A phenylalanine near the start of the target's first helix offers a broad, oily ring for a binder to close around. The target is subunit IIA of a PTS lactose/cellobiose transporter from Lachnospiraceae, and the binder is an 85-residue helical miniprotein. All structures and binding effects described here are computed, and none is measured.

Target sequence: MEGLELICFNIISSVGMAKSSYVEAMRAAAKGDYEESAAKMKEGDGYYSKGHDAHLELLSNEANGAELNAGVILMHAEDQMMAAETVRLMAEENIKLYRKIQELEGR

Starting binder: MARVRRQVEELKRLQDELIEEHARRPSSRTLRRFVPSRERLELLAYRAVFSDEPGAPELARRIKAIMADGVARFGAPLEAAVRAS

In silico complex, binder last:
């Protein structure tokens, strides 16, 4: 199923870039650069949306009667989507913590 | 970062081999080997991003470049194989 593999590859790579952006956002916040942190969060959301849109295409094809043959690569792609969502959640909370630390230190 | 840098170079060599193999004979087998190699690079990038050691920012940029190049080079033969089927 070459078409399915291409879509899964695109999901995995797009949400992988999202995770990378969210990690960079946390590092920027750790350095006190909250403008860069916010920009990286927005960048990550853009990458995640691309992966999510590719996944919706798969679901739309199935709903229109196209056969969706599940395989290990599709399961992995969906796992990577969940991983990116989890990293985003942790990044949001991590950044809030750095803001509170900055406030307590009077910076 | 020396140990991380050596691992990065090993993974780049593996990716280059997989890209060349896939260009000759696109297959699910090479895809299933390429994807985990990219994800191992992701973890090394995270270690570099969070490191305060000298050279860590340059290494993080290098890993990001390797991953972007690999995705582009591996994806093109896969797209061609899908169109031909």

That phenylalanine is F9, and the binder meets it with its second and third helices. Each mutant is made from the best design so far and compared with it.

## E42R

E42, in binder helix 2, forms a salt bridge with target K19. With arginine here, the design ranks worse and is set aside. No reliable binding arrangement emerges, probably because an attractive pair becomes two positive charges.

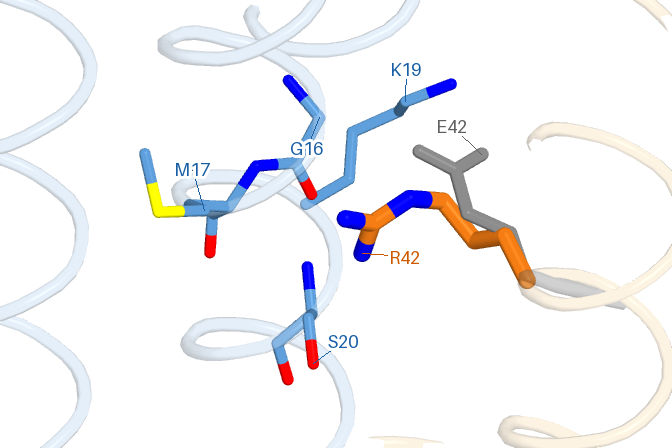
E42R overlaid on the earlier pose near target K19, with the old side chain gray, the new one orange and target residues blue. Here and below, any dashes link polar atoms that lie close in one sampled model; the text follows the consensus of the predictions, so the two can differ.

## L31P

Also in helix 2, L31 rests against target E5 and F9. The proline mutant comes out behind in the prediction, with its placement uncertain. Proline likely distorts the helix as well as removing leucine's nonpolar reach.

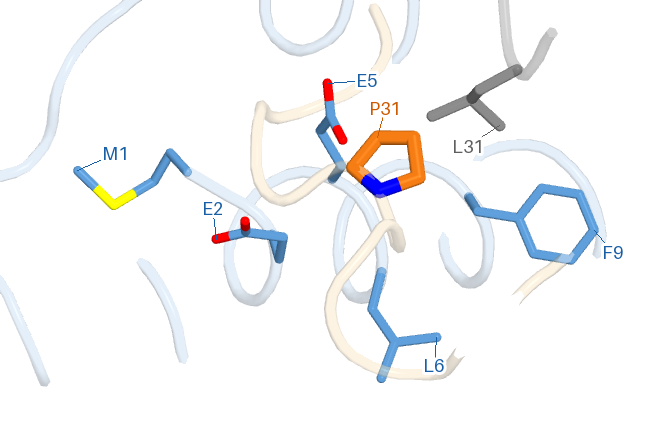
L31P overlaid on the earlier pose beside target E5 and F9.

## V49T

V49, late in helix 2, touches target V23 and R27 and hydrogen-bonds to R27 through its backbone. Threonine is predicted to be harmless but is not adopted. Those contacts all survive, as might be expected when the shape is similar and the bond needs no particular side chain.

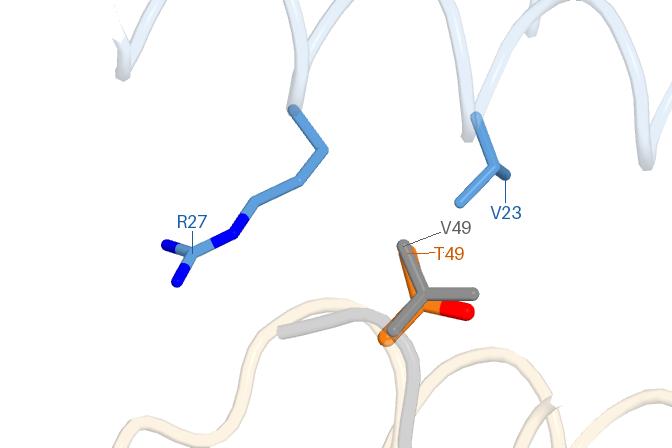
V49T with target V23 and R27.

## V82E

Near the end of helix 3, V82 sits against target E2, G3 and L6. Glutamate scores below valine, and the complex cannot be modelled with confidence. A negative charge plausibly fits poorly between an acidic residue and a leucine.

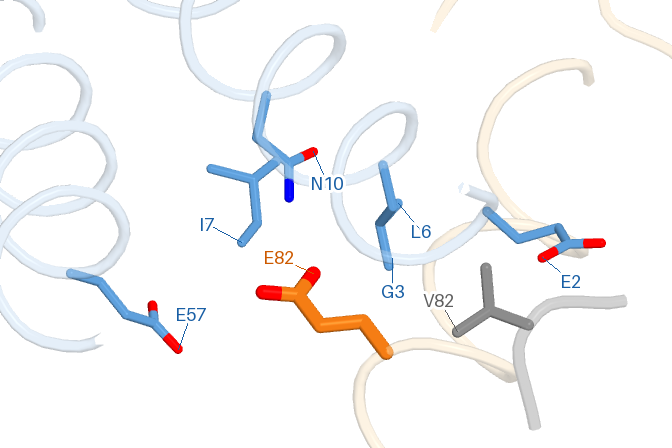
V82E overlaid on the earlier pose near target E2, G3 and L6.

## L31V

This mutation shortens the leucine lying on target E5 and F9. It ranks worse, leaving no dependable pose. Valine, like proline, has less reach than leucine and suits a helix less well, so either property may matter.

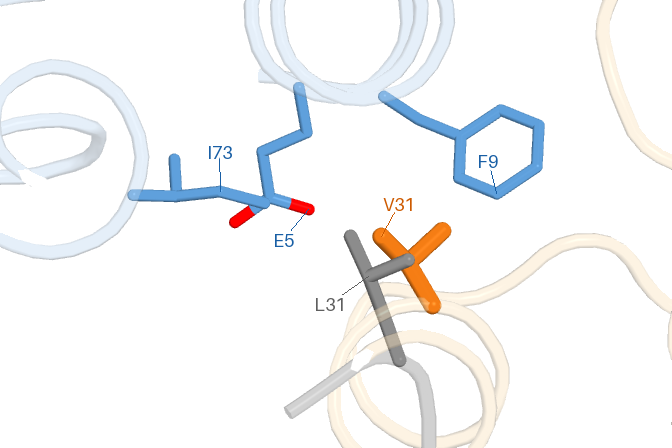
L31V with target E5, F9 and I73.

## S28H

S28, early in helix 2, hydrogen-bonds to target E5. Histidine is predicted to be harmful, and the binder's position becomes unclear. The larger ring may be unable to reproduce the small hydroxyl's close bond.

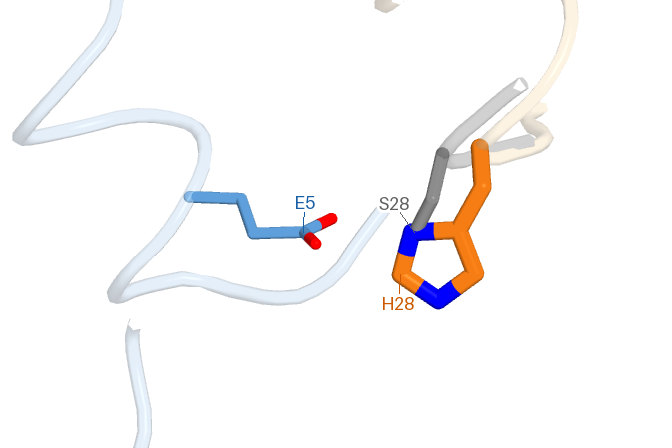
S28H beside target E5.

## H22M

H22 lies in helix 1 and has no lasting contact with the target. Methionine comes out far ahead in the prediction and is carried forward. It stays clear of the target too, although binder K64 now leans against target E24. The contacts do not explain so large a gain, which might arise within the binder's own fold.

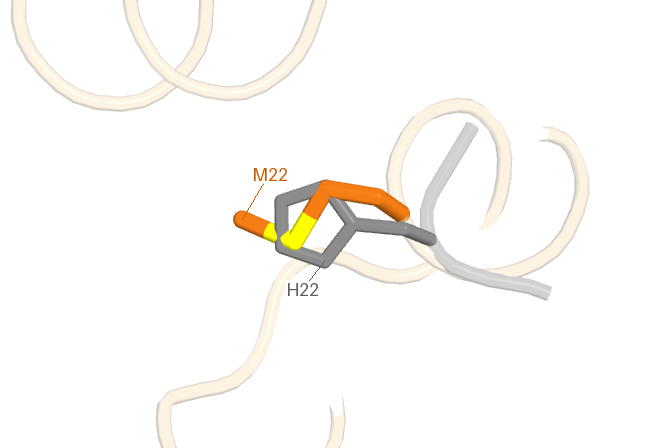
H22M, with no target residue near enough to draw.

## L78Y

In helix 3, L78 nestles against target L6 and F9. Tyrosine scores far below it and yields no trustworthy arrangement. A rigid ring tipped with a hydroxyl is probably too bulky or too polar for this niche.

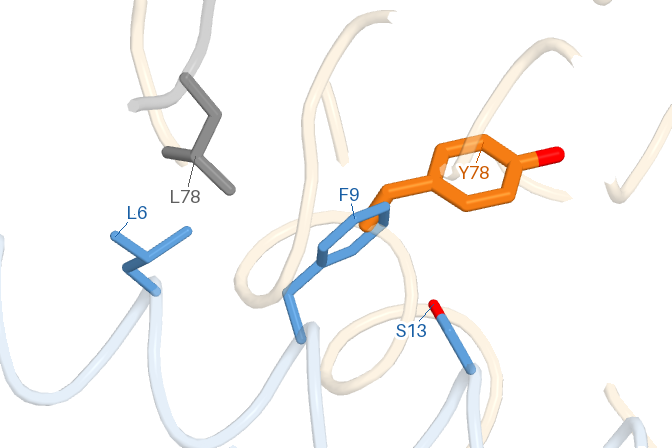
L78Y overlaid on the earlier pose near target L6, F9 and S13.

## Y46H

Y46, in helix 2, lies against target V23. The histidine mutant ranks about level, so tyrosine stays. The smaller ring still reaches V23, suggesting that the contact needs neither tyrosine's full size nor its hydroxyl.

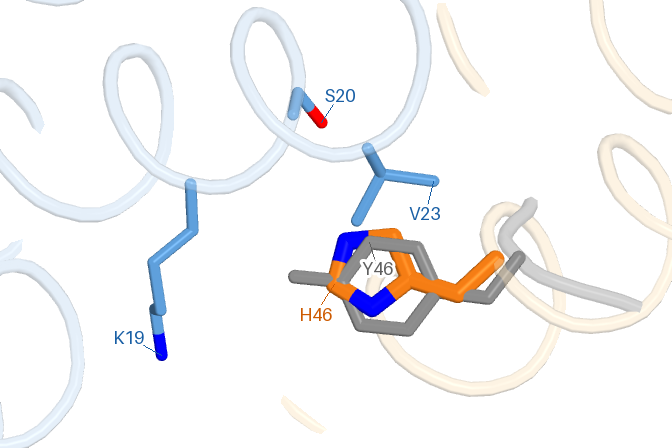
Y46H with target K19, S20 and V23.

## F34M

F34 extends from helix 2 to meet target F9. The change to methionine is predicted to be very harmful. M34 still touches F9, and binder V35 joins it, but binder V71 and L78 both lose their contact with the ring. Phenylalanine may therefore organize the surrounding cluster in a way that a flexible chain cannot.

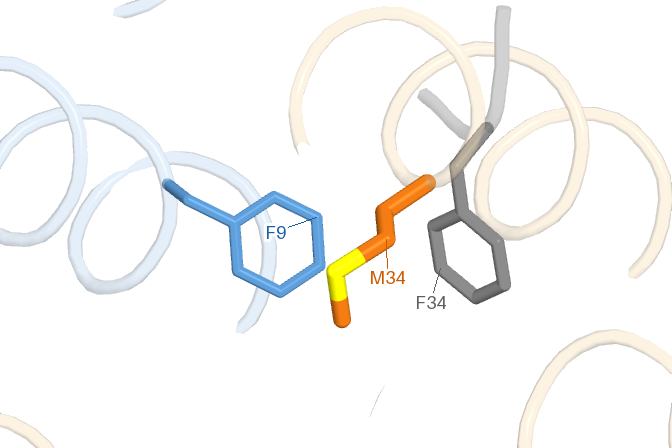
F34M against target F9.

## K64M

K64, in helix 3, forms salt bridges with target E24 and E43, despite the like charge of target K40 nearby. Methionine ranks far worse, with no convincing pose. It has a similar length but no charge, which points to the salt bridges as lysine's main contribution.

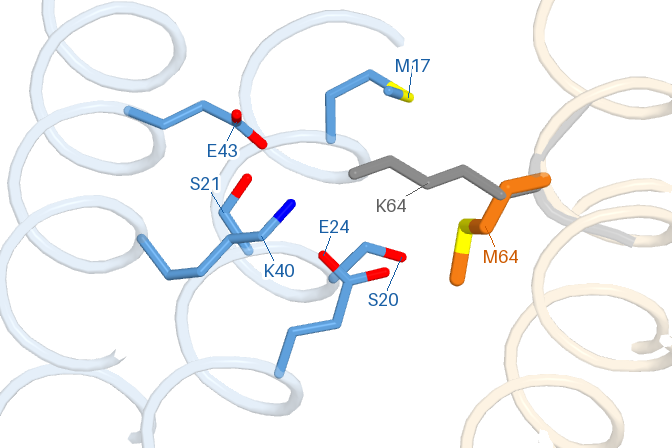
K64M overlaid on the earlier pose near target E24, K40 and E43.

## F50L

At the end of helix 2, F50 touches target V23 and R27 in the best design so far. Leucine scores about the same and is not taken up. It keeps V23 and gives up R27, so an aliphatic side chain appears sufficient at this edge.

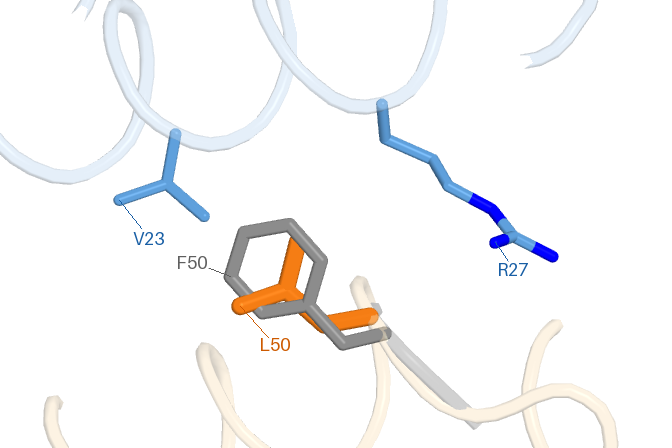
F50L with target V23 and R27.

## R38Y

R38, midway along helix 2, only grazes target I12 and G16. Tyrosine ranks better and is added to H22M. Y38 lies against target S13 and G16 and hydrogen-bonds to the backbone of S13 and M17. Since glycine has no side chain, it likely leaves a shallow hollow where a flat ring can approach the target helix closely.

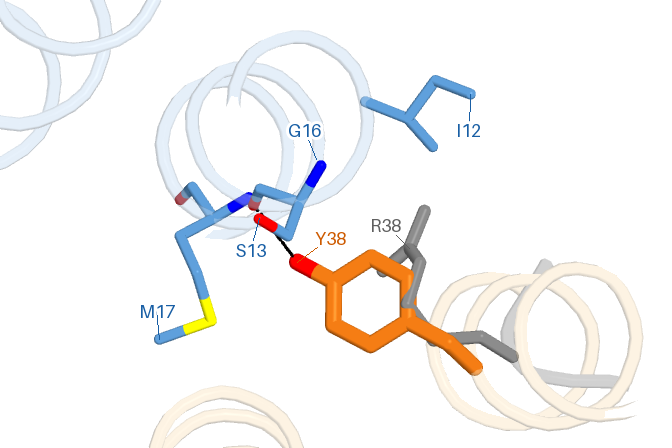
R38Y with target I12, S13, G16 and M17.

## A68E

A68, in helix 3, just brushes target M17. Glutamate makes no real difference to the prediction, and alanine remains. E68 does settle against M17 and hydrogen-bond to target Y47, but the cost of partly shielding its charge from water may offset these additions.

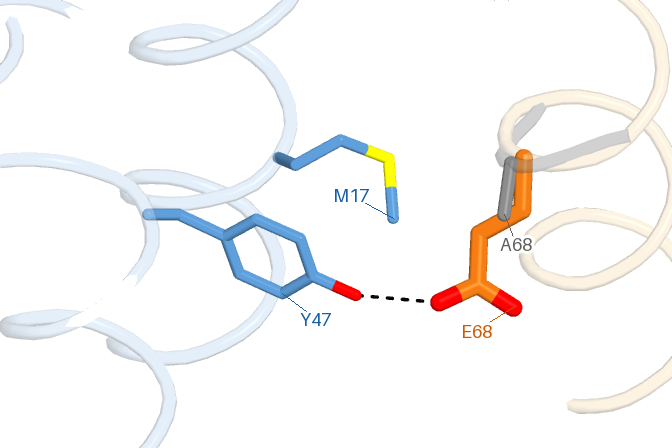
A68E with target M17 and Y47.

## Y38P

This mutation replaces the tyrosine that covers target S13 and G16 and bonds to the backbone there. Proline comes out far behind in the prediction. The binder adopts a different pose, with P38 beside target M26 and R27. Losing the ring and disturbing the middle of helix 2 could both contribute.

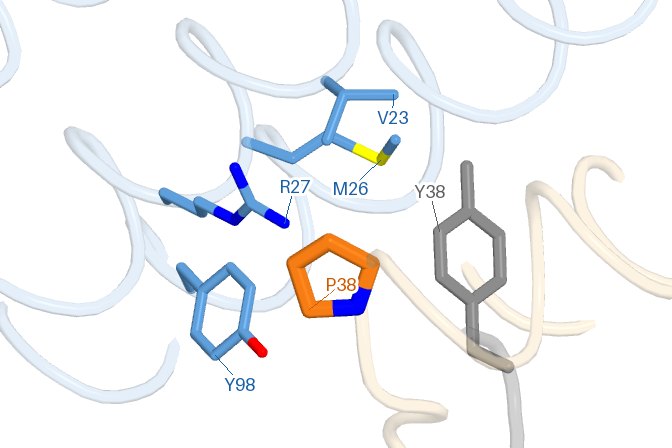
Y38P near target M26 and R27, with the old binder overlaid on the new pose.

## A45H

A45, in helix 2, makes no consistent contact with the target. Histidine scores far above it and joins the best design so far. H45 rests against target S20 and E24 and hydrogen-bonds to both. It seems to span a gap that alanine leaves open, bringing ring nitrogens to suitable polar partners.

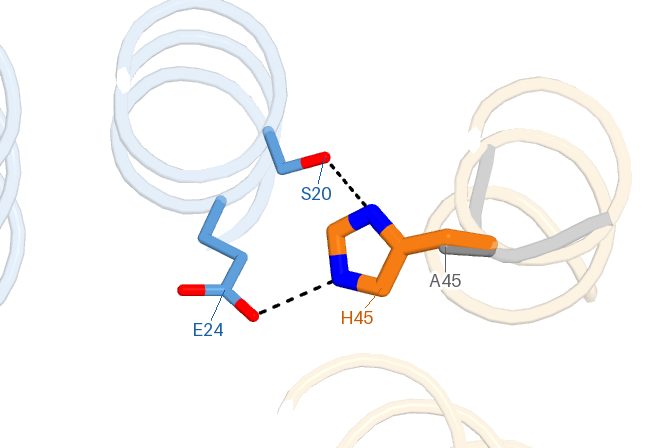
A45H with target S20 and E24.

## A81I

Late in helix 3, A81 contacts target M1. Isoleucine ranks worse and is not kept. Although larger, it only skims M1, while binder V82 loses M1 and binder L31 loses target F9 and I73. The branched side chain may nudge this end of the interface out of alignment.

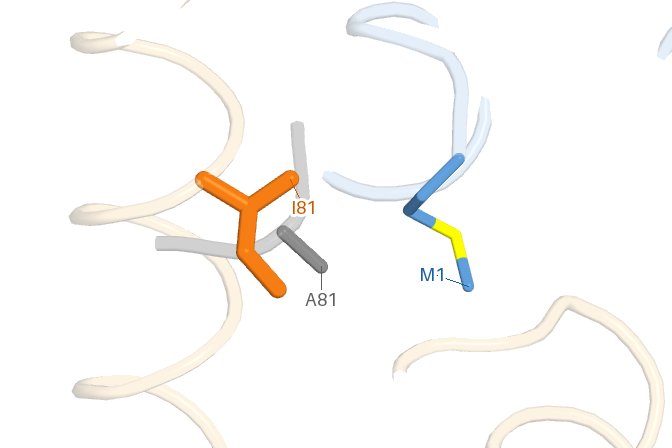
A81I beside target M1.

## What the target asks of a binder

The best design overall is H22M/R38Y/A45H, which ranks far better than the start and has a confidently predicted interface.

Final binder: MARVRRQVEELKRLQDELIEEMARRPSSRTLRRFVPSYERLELLHYRAVFSDEPGAPELARRIKAIMADGVARFGAPLEAAVRAS

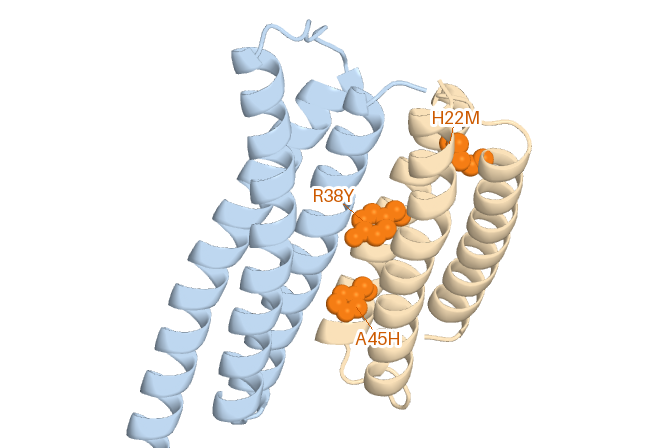
The final complex, with the target pale blue, the binder pale orange and the side chains that differ from the start shown as orange spheres.

The predictions favor a closely fitted nonpolar cluster around target F9 and L6. On the binder, that means leucines at 31 and 78, an aromatic ring at 34 and valine at 82, with small residues close by: serine at 28 to bond with target E5, and alanine at 81.

Farther along the target helix, they favor binder Y38 over target S13 and G16, and binder H45 bonding to target S20 and E24. Charges should be complementary, with binder E42 facing target K19 and binder K64 facing target E24 and E43. Methionine is preferred at binder position 22, for reasons the interface does not reveal.

Binder positions 46, 49 and 50, around target V23, each tolerate a conservative change, and 68 accepts glutamate without benefit. The changes to avoid, on these predictions, are prolines in helix 2, reversed or removed salt-bridge charges, an acid at 82, a shorter or more flexible side chain against F9, and extra bulk at binder positions 28, 78 and 81.